# Fitting a minibinder to a Saccharothrix DUF3558 protein

The surface this binder covers is a set of strands bearing leucine, isoleucine and small polar side chains, bordered by loops with charged residues. It belongs to a DUF3558 domain-containing protein from Saccharothrix.

Target: MLLSTGRSAALLCLPLLWVSACTTAPASPATPSSSSGPAPWVSVTQQAETVRPEELATDRPKRIAADADVCALLTEQEITAATGAPFARTGRPVPGTLCLWQLGDAVDDRGTPIEVLTLTSGLSGGWLGEEQGVVGGYPTRRRVGDGLCILKVGLRRPDAPTDKVVLTVSLGVTDKSSDPCPATQTLTETALSRVPGA

Starting binder, 83 residues: MKTLEELAEQFMEELLHQHIVIEVKYEDDEDVDEYIDNLGEALEEALEEYNKENPDEKRTSYLLSRVNKEKKTILFEIFALEL

Modelled complex:
């Protein structure tokens, strides 16, 4: 009785078969992203989730006009004062929608500026970030990367899917000993103060 | 690293968000500069196809990258904004 039950080995074979099915787990704990090839882009999809319009609700809606030049929301002097950069040089890689300031002369090996401030206005679909907050009485989402601070501000609930209702300020720096977020917040407050009421 | 077809599919899903932040890990034997160039080209190609299919809602792209050699990561900011 005991030999047939305990020695049936069916339990041992089942655990071995399950171990084979579970071998997919062994590599995972120590190497969350060891496969640098095909996998990284799947995780990006979750960063791009659709924002809910109610998250943008406010008592004091603001509106960026369709023909507004968002570079007018900040001056080069305000940017250098907040960031400590030696100068800020304005560029308009997407006229009317994306403003970019090169901060100083630092470039990478490709000649690309590596200390950069961007300011854009965008649709509600760009409303994401891990940290919730408030800036100037407006709801914000903040994402902190390696030398990167991104602050998104909800201006109003959209009436149409094409409404530009998110103001985004992004600051990238190379000095890892300084936090870019305080300057990002200061510049966001300044830009936001210049966006008219709806 | 993804094929051009895989990049195009992912890029099409991400265009709805207009400002996309992606972090990619790389290995020491990978050519980071070539990867960044190939990504830039793939984004331009995908956007050209999008604009053909959406002539009333054309977009343009802009790519920023930041390499961290200590962490072996590339942090991308991808802008896909209305003209």
């Amino acid at each position: 009785m005991l030999l047939s039950t305990g020695r049936s080995a069916a339990l041992l074979c089942l655990p071995l078969l399950w171990v084979s099915a579970c071998t997919t787990a062994p590599a995972s704990p120590a190497t969350p992203s060891s496969s640098s090839g095909p996998a990284p882009w799947v995780s990006v999809t979750q960063q791009a989730e659709t924002v809910r319009p109610e998250e943008l609700a406010t008592d004091r809606p603001k509106r960026i006009a369709a023909d507004a030049d968002v570079c007018a929301l900040l001056t080069e002097q305000e940017i250098t004062a907040a960031t400590g950069a030696p100068f800020a040089r304005t560029g308009r890689p997407v006229p009317g929608t994306l403003c970019l300031w090169q901060l100083g002369d630092a470039v990478d090996d490709r000649g690309t500026p590596i200390e950069v401030l961007t300011l854009t206005s965008g649709l509600s679909g760009g409303w994401l970030g891990e940290e919730q907050g408030v800036v100037g009485g407006y709801p914000t989402r903040r994402r902190v990367g390696d030398g990167l601070c991104i602050l998104k501000v909800g201006l109003r609930r959209p009436d149409a899917p094409t409404d530009k209702v998110v103001l985004t300020v992004s600051l990238g720096v190379t000095d890892k000993s300084s936090d870019p977020c305080p300057a990002t917040q200061t510049l966001t407050e300044t830009a936001l103060s210049r966006v008219p009421g709806a | 690293m993804k094929t051009l077809e895989e990049l195009a599919e992912q890029f099409m899903e991400e265009l709805l968000h207009q400002h996309i932040v992606i972090e990619v890990k790389y290995e020491d034997d990978e050519d980071v500069d070539e990867y960044i160039d190939n990504l830039g080209e793939a984004l331009e190609e995908a956007l050209e196809e999008y604009n053909k299919e959406n002539p009333d809602e054309k977009r343009t792209s802009y790519l920023l990258s930041r390499v961290n050699k200590e962490k072996k990561t590339i942090l991308f900011e991808i802008f896909a904004l209305e003209l």

The structures and binding outcomes here are all computed, with no measurements behind them. Each trial edits the best design so far and is compared with it.

## 1. What is the expected outcome of E27N, I36V, K69V and L75P?

Prediction: Binding is likely far weaker, and no reliable pose emerges.

Binder L75, in strand 3, originally rests against target L148. Proline cannot donate a backbone hydrogen bond and may disrupt that strand. The other three positions have little or no target contact, making L75P a plausible but unproven cause.

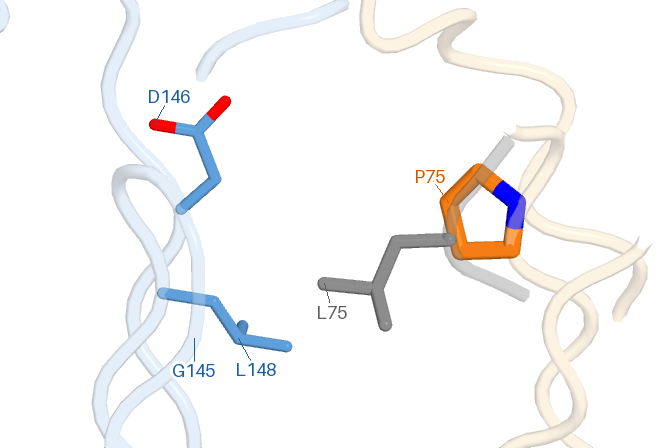
L75P is overlaid on the earlier pose near target G145, D146 and L148, with the old side chain gray, the new one orange and target residues blue. Each close-up shows one of several predicted models, with close polar atoms joined by dashes; the text goes by what most predictions agree on, which may be fewer bonds.

## 2. Do E14P, Q18T, L64M and R66I leave binding intact or change it?

Prediction: They change it for the worse, and the binder sits differently.

In strand 2, binder R66 hydrogen-bonds to the backbone of target I114 and V173. Isoleucine's side chain cannot, and settles around R143, L148 and I150 instead. Binder position 64 moves from target L100 to L148 and S170, while loop residue 18 loses its hydrogen bond to target L123. Proline may also strain helix 1, so blame is hard to assign.

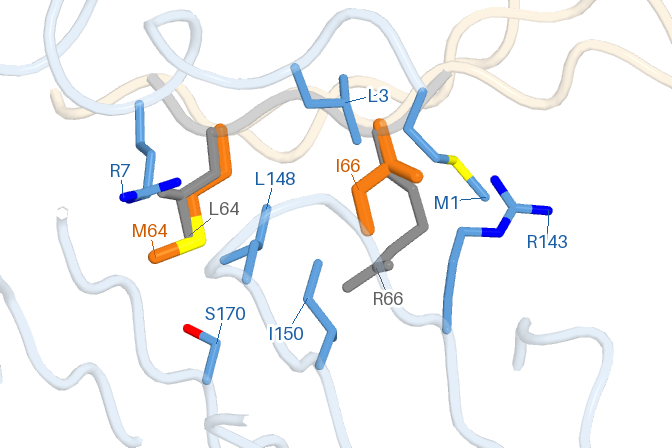
R66I and L64M are shown near target R143, L148, I150 and S170, with the old binder overlaid on the new pose.

## 3. Does H17Q tighten or loosen the modelled complex?

Prediction: Neither; binding stays about the same.

Binder H17, in helix 1, lies against target G125. Glutamine keeps that contact and adds G126 as the pose shifts, suggesting that the ring is dispensable. The starting design stays in place.

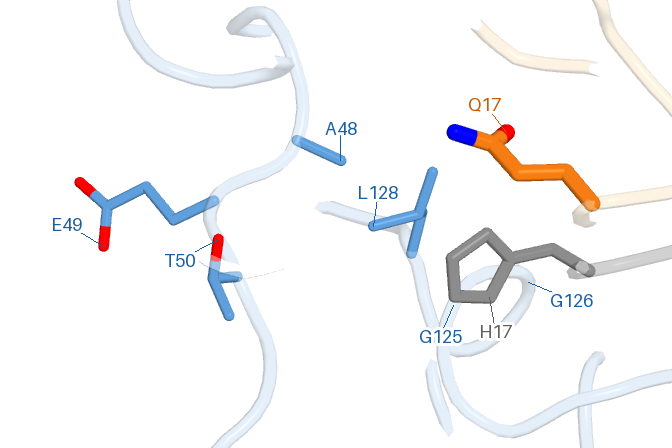
H17Q is shown beside target G125, G126 and L128.

## 4. Up, down or flat: binding after R66Y and E82V?

Prediction: Far down, with no dependable pose.

Binder E82, in strand 3, only grazes the target, whereas R66 bonds to its backbone. A rigid tyrosine probably cannot reproduce arginine's reach and hydrogen bonds, although E82V may contribute too.

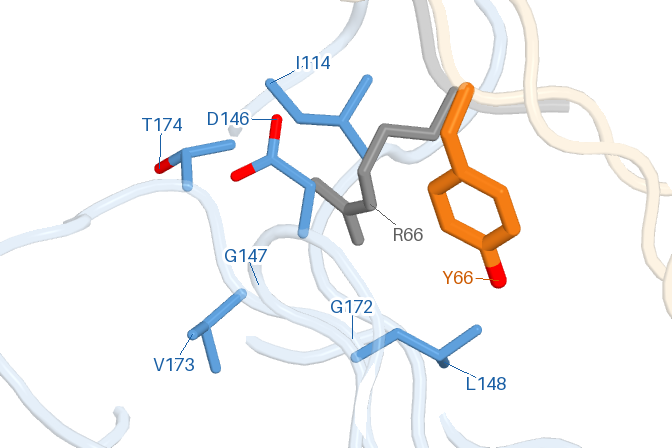
R66Y is overlaid on the earlier pose near target I114, G172 and V173.

## 5. Which way does binding move with L7Y, E30N, Y62W and K71Y?

Prediction: Sharply downward, leaving no trustworthy pose.

Binder Y62, in strand 2, nestles against target P93, L98 and L100, where tryptophan may be too bulky. K71 only brushes target D146. L7 and E30 make no lasting target contact, but editing them could disturb the binder's helices.

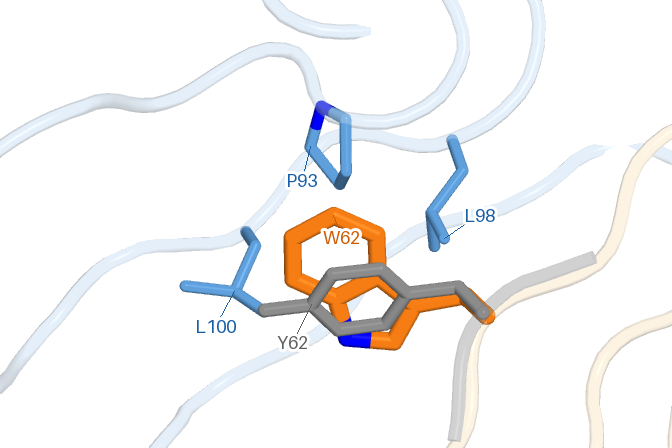
Y62W is overlaid on the earlier pose beside target P93, L98 and L100.

## 6. How is V21F expected to affect binding?

Prediction: It likely impairs binding.

Binder V21, in strand 1, touches target I150. Phenylalanine also reaches R143 and L148, but the pose shifts. Binder I36 gains packing against target R110, while Q18 loses its packing against L123. The larger ring may cost more in overall fit than it gains locally.

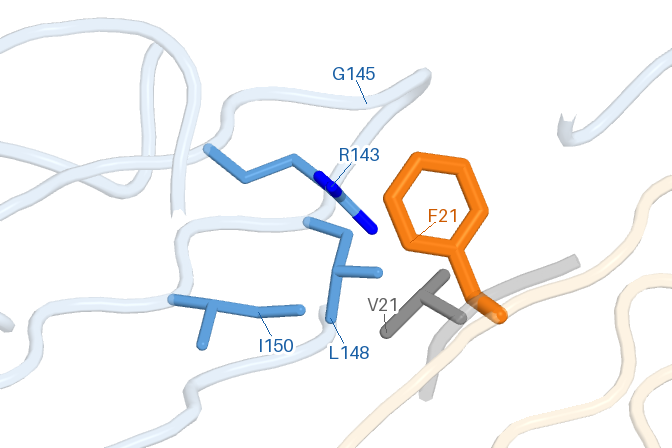
V21F is shown near target R143, L148 and I150, with the old binder overlaid on the new pose.

## 7. Should H19Q preserve binding or alter it?

Prediction: It alters it for the worse.

Binder H19, also in strand 1, leans on target I150. Glutamine merely skims I150, K152, T168 and S170 in a shifted pose. The flat histidine ring seems to cover this hydrophobic spot better than a flexible amide.

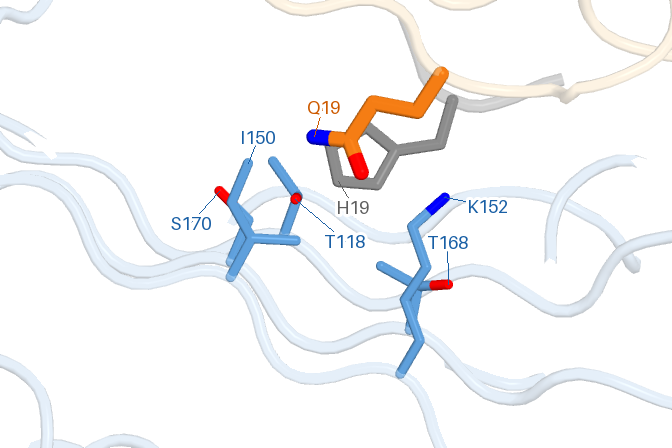
H19Q is shown among target I150, K152, T168 and S170.

## 8. Do L16D and H17Q make the modelled complex tighter or looser?

Prediction: Tighter, and both edits carry forward.

In helix 1, binder L16 only grazes target G125, whereas D16 forms a backbone-to-backbone hydrogen bond with G126. Position 17 moves from G125 to L128. Elsewhere, binder I36, R66 and E82 gain packing against target R110, I114 and L123 respectively, while N68 loses its bond to D146.

H17Q alone changes little, so L16D appears to matter, at least alongside Q17. Its new bond does not use the side chain, so the benefit may come from repositioning.

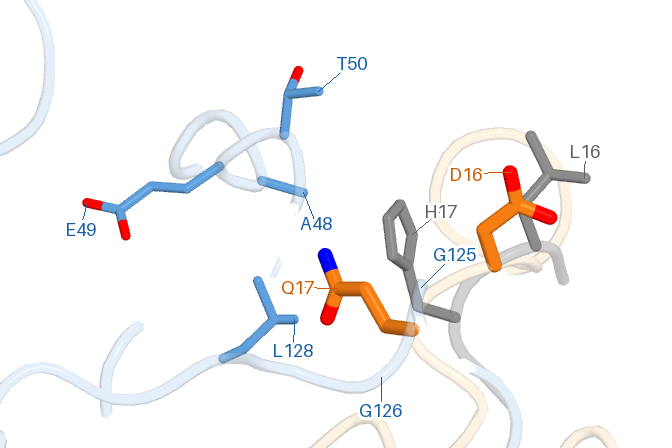
L16D and H17Q are shown near target G125, G126 and L128.

## 9. With Q10N and K71Y, is binding up, down or flat?

Prediction: Down.

Binder loop residue K71 now forms a salt bridge with target D146. Tyrosine touches D146 and K176 but cannot pair charges. Position 10, in helix 1, loses a faint contact with target T45. Binder E70 gains a salt bridge to target K176, while D33 loses a backbone hydrogen bond to R110. Losing lysine's charge is a plausible cause, though it is not isolated.

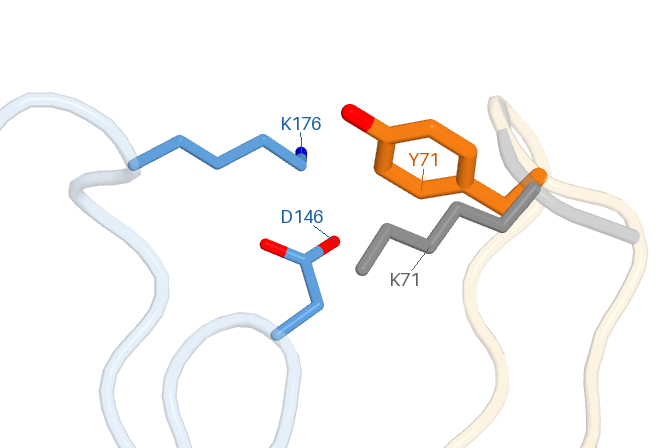
K71Y is shown beside target D146 and K176, with the old binder overlaid on the new pose.

## 10. Where do R59E, R66Y, K71Y and E77F take binding?

Prediction: Steeply downward, with no reliable pose.

Binder R59 has only a faint contact with target L123. The other edits put rings in place of R66 (against target I114 and G172), K71 (paired with D146) and E77 (bonded to S170). Crowding and lost polar contacts could both contribute. Both variants containing R66Y fare very poorly, but neither tests it alone.

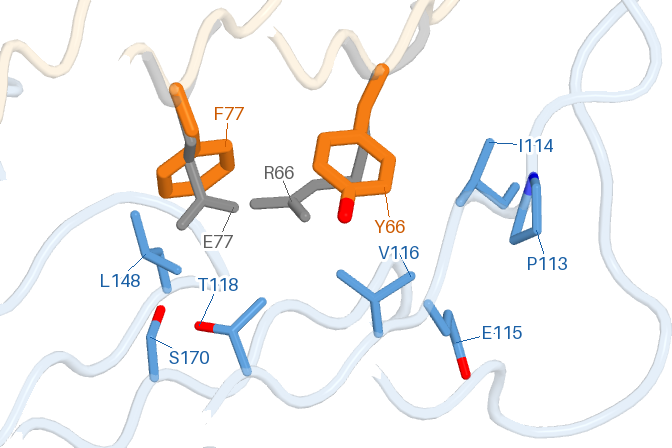
R66Y and E77F are overlaid on the earlier pose near target I114, V116, L148 and S170.

## 11. What outcome is expected from E77Q?

Prediction: Binding likely improves, and the edit is kept.

Binder E77, in strand 3, lies against target L148 and hydrogen-bonds to S170. Glutamine keeps the packing but loses that bond. As the pose shifts, binder R66 gains a hydrogen bond to the backbone of target D146. A neutral side chain of similar size is probably easier to bury beside leucine than a charged one.

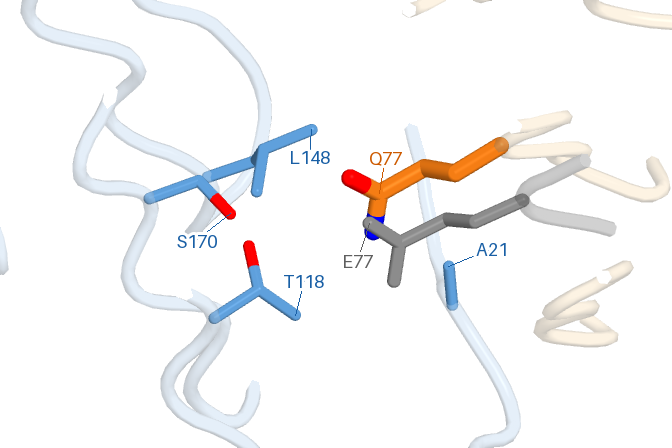
E77Q is shown near target T118, L148 and S170.

## 12. Do K2M and Y62Q leave binding as it is or change it?

Prediction: They change it for the worse.

Binder position 2 gains contact with target W41. Glutamine at 62 retains target P93 and L98 but loses L100, suggesting that it fills the patch less well than tyrosine. Together with trial 5, this hints at a preferred size, though both trials include other edits.

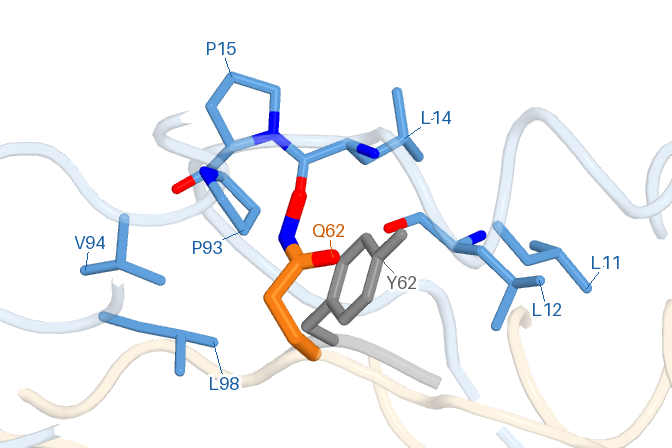
Y62Q is shown near target P93, V94 and L98.

## 13. In the model, do E44Y and L83I tighten or loosen the complex?

Prediction: Neither; binding is comparable, and the edits are not kept.

Neither original residue holds steady contact with the target. Binder Y44, in helix 2, just brushes target T5, and terminal I83 adds no lasting contact. Both appear peripheral to the interface.

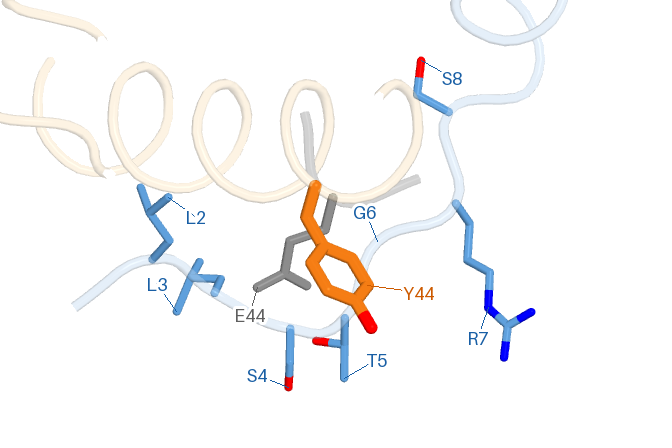
E44Y is shown near target S4, T5 and G6.

## 14. Up, down or flat after E23K, V67I, E82L and L83I?

Prediction: Up, and all four edits carry forward.

Binder position 23, in strand 1, trades a faint contact with target W41 for a salt bridge to D146, while binder K71 loses its own bridge there. In strand 2, I67 makes a new contact with target R110. L82 keeps target L123 and adds T162, and I83 remains without a steady partner. Charge pairing and extra hydrophobic contact may both help, but no edit earns the credit alone.

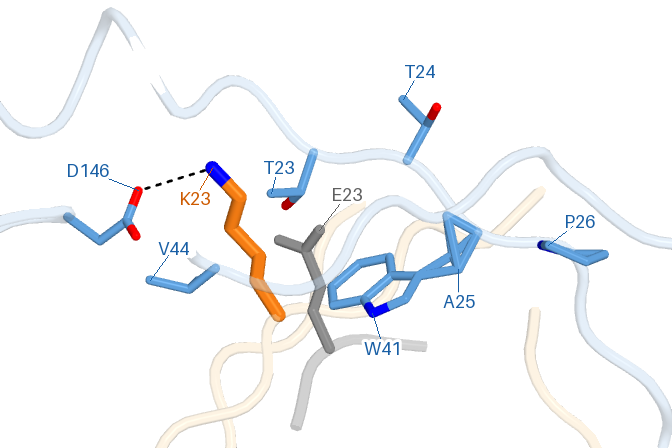
E23K is shown near target W41, V44 and D146.

## 15. In which direction do T3S, Q17A, K23E and R59F move binding?

Prediction: Downward, so the edits are dropped.

Binder E23 touches target V42 but puts a negative charge near D146, even though K71 recovers its bridge. A17 only skims target L128, where glutamine sits firmly. Binder L64 and F79 lose target V116 and T120 respectively, while D16 regains its backbone bond to G126. S3 and F59 make no stable contact. Charge repulsion and thinner packing are both plausible causes.

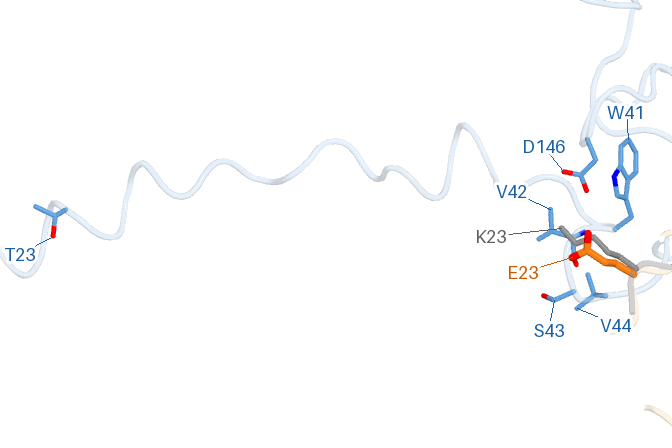
K23E is shown near target V42 and D146.

## What this target wants from a binder

The best design comes from trial 14 and carries L16D, H17Q, E23K, V67I, E77Q, E82L and L83I. It is predicted to bind far better than the start, with a confidently modelled interface.

Final binder: MKTLEELAEQFMEELDQQHIVIKVKYEDDEDVDEYIDNLGEALEEALEEYNKENPDEKRTSYLLSRINKEKKTILFQIFALLI

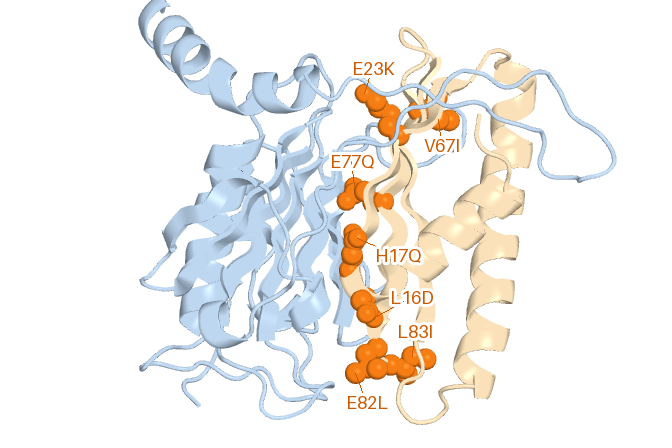
The final complex shows the target in pale blue and the binder in pale orange, with side chains that differ from the start as orange spheres.

The predictions favor a closely fitted, largely hydrophobic strand face. Binder Y62, L64, F79 and L81 cover the patch around target L98 and L100. Near target I150 and L148, the preferred residues are a histidine ring at binder 19, a compact valine at 21 and a neutral glutamine at 77.

Around that face, the models favor complementary charges: binder K23 with target D146, K69 with D109, K71 with D175, and D33 and D37 with R110. Binder R66 and Q18 hydrogen-bond to the target's backbone. D16 with Q17 is favored near target G126 and L128, and L82 adds contact with L123 and T162.

The clearest predicted changes to avoid are phenylalanine at binder 21 and glutamine at 19, each tested alone. Grouped edits also caution against replacing R66 or Y62, putting proline in a strand or helix, and placing a negative charge beside target D146.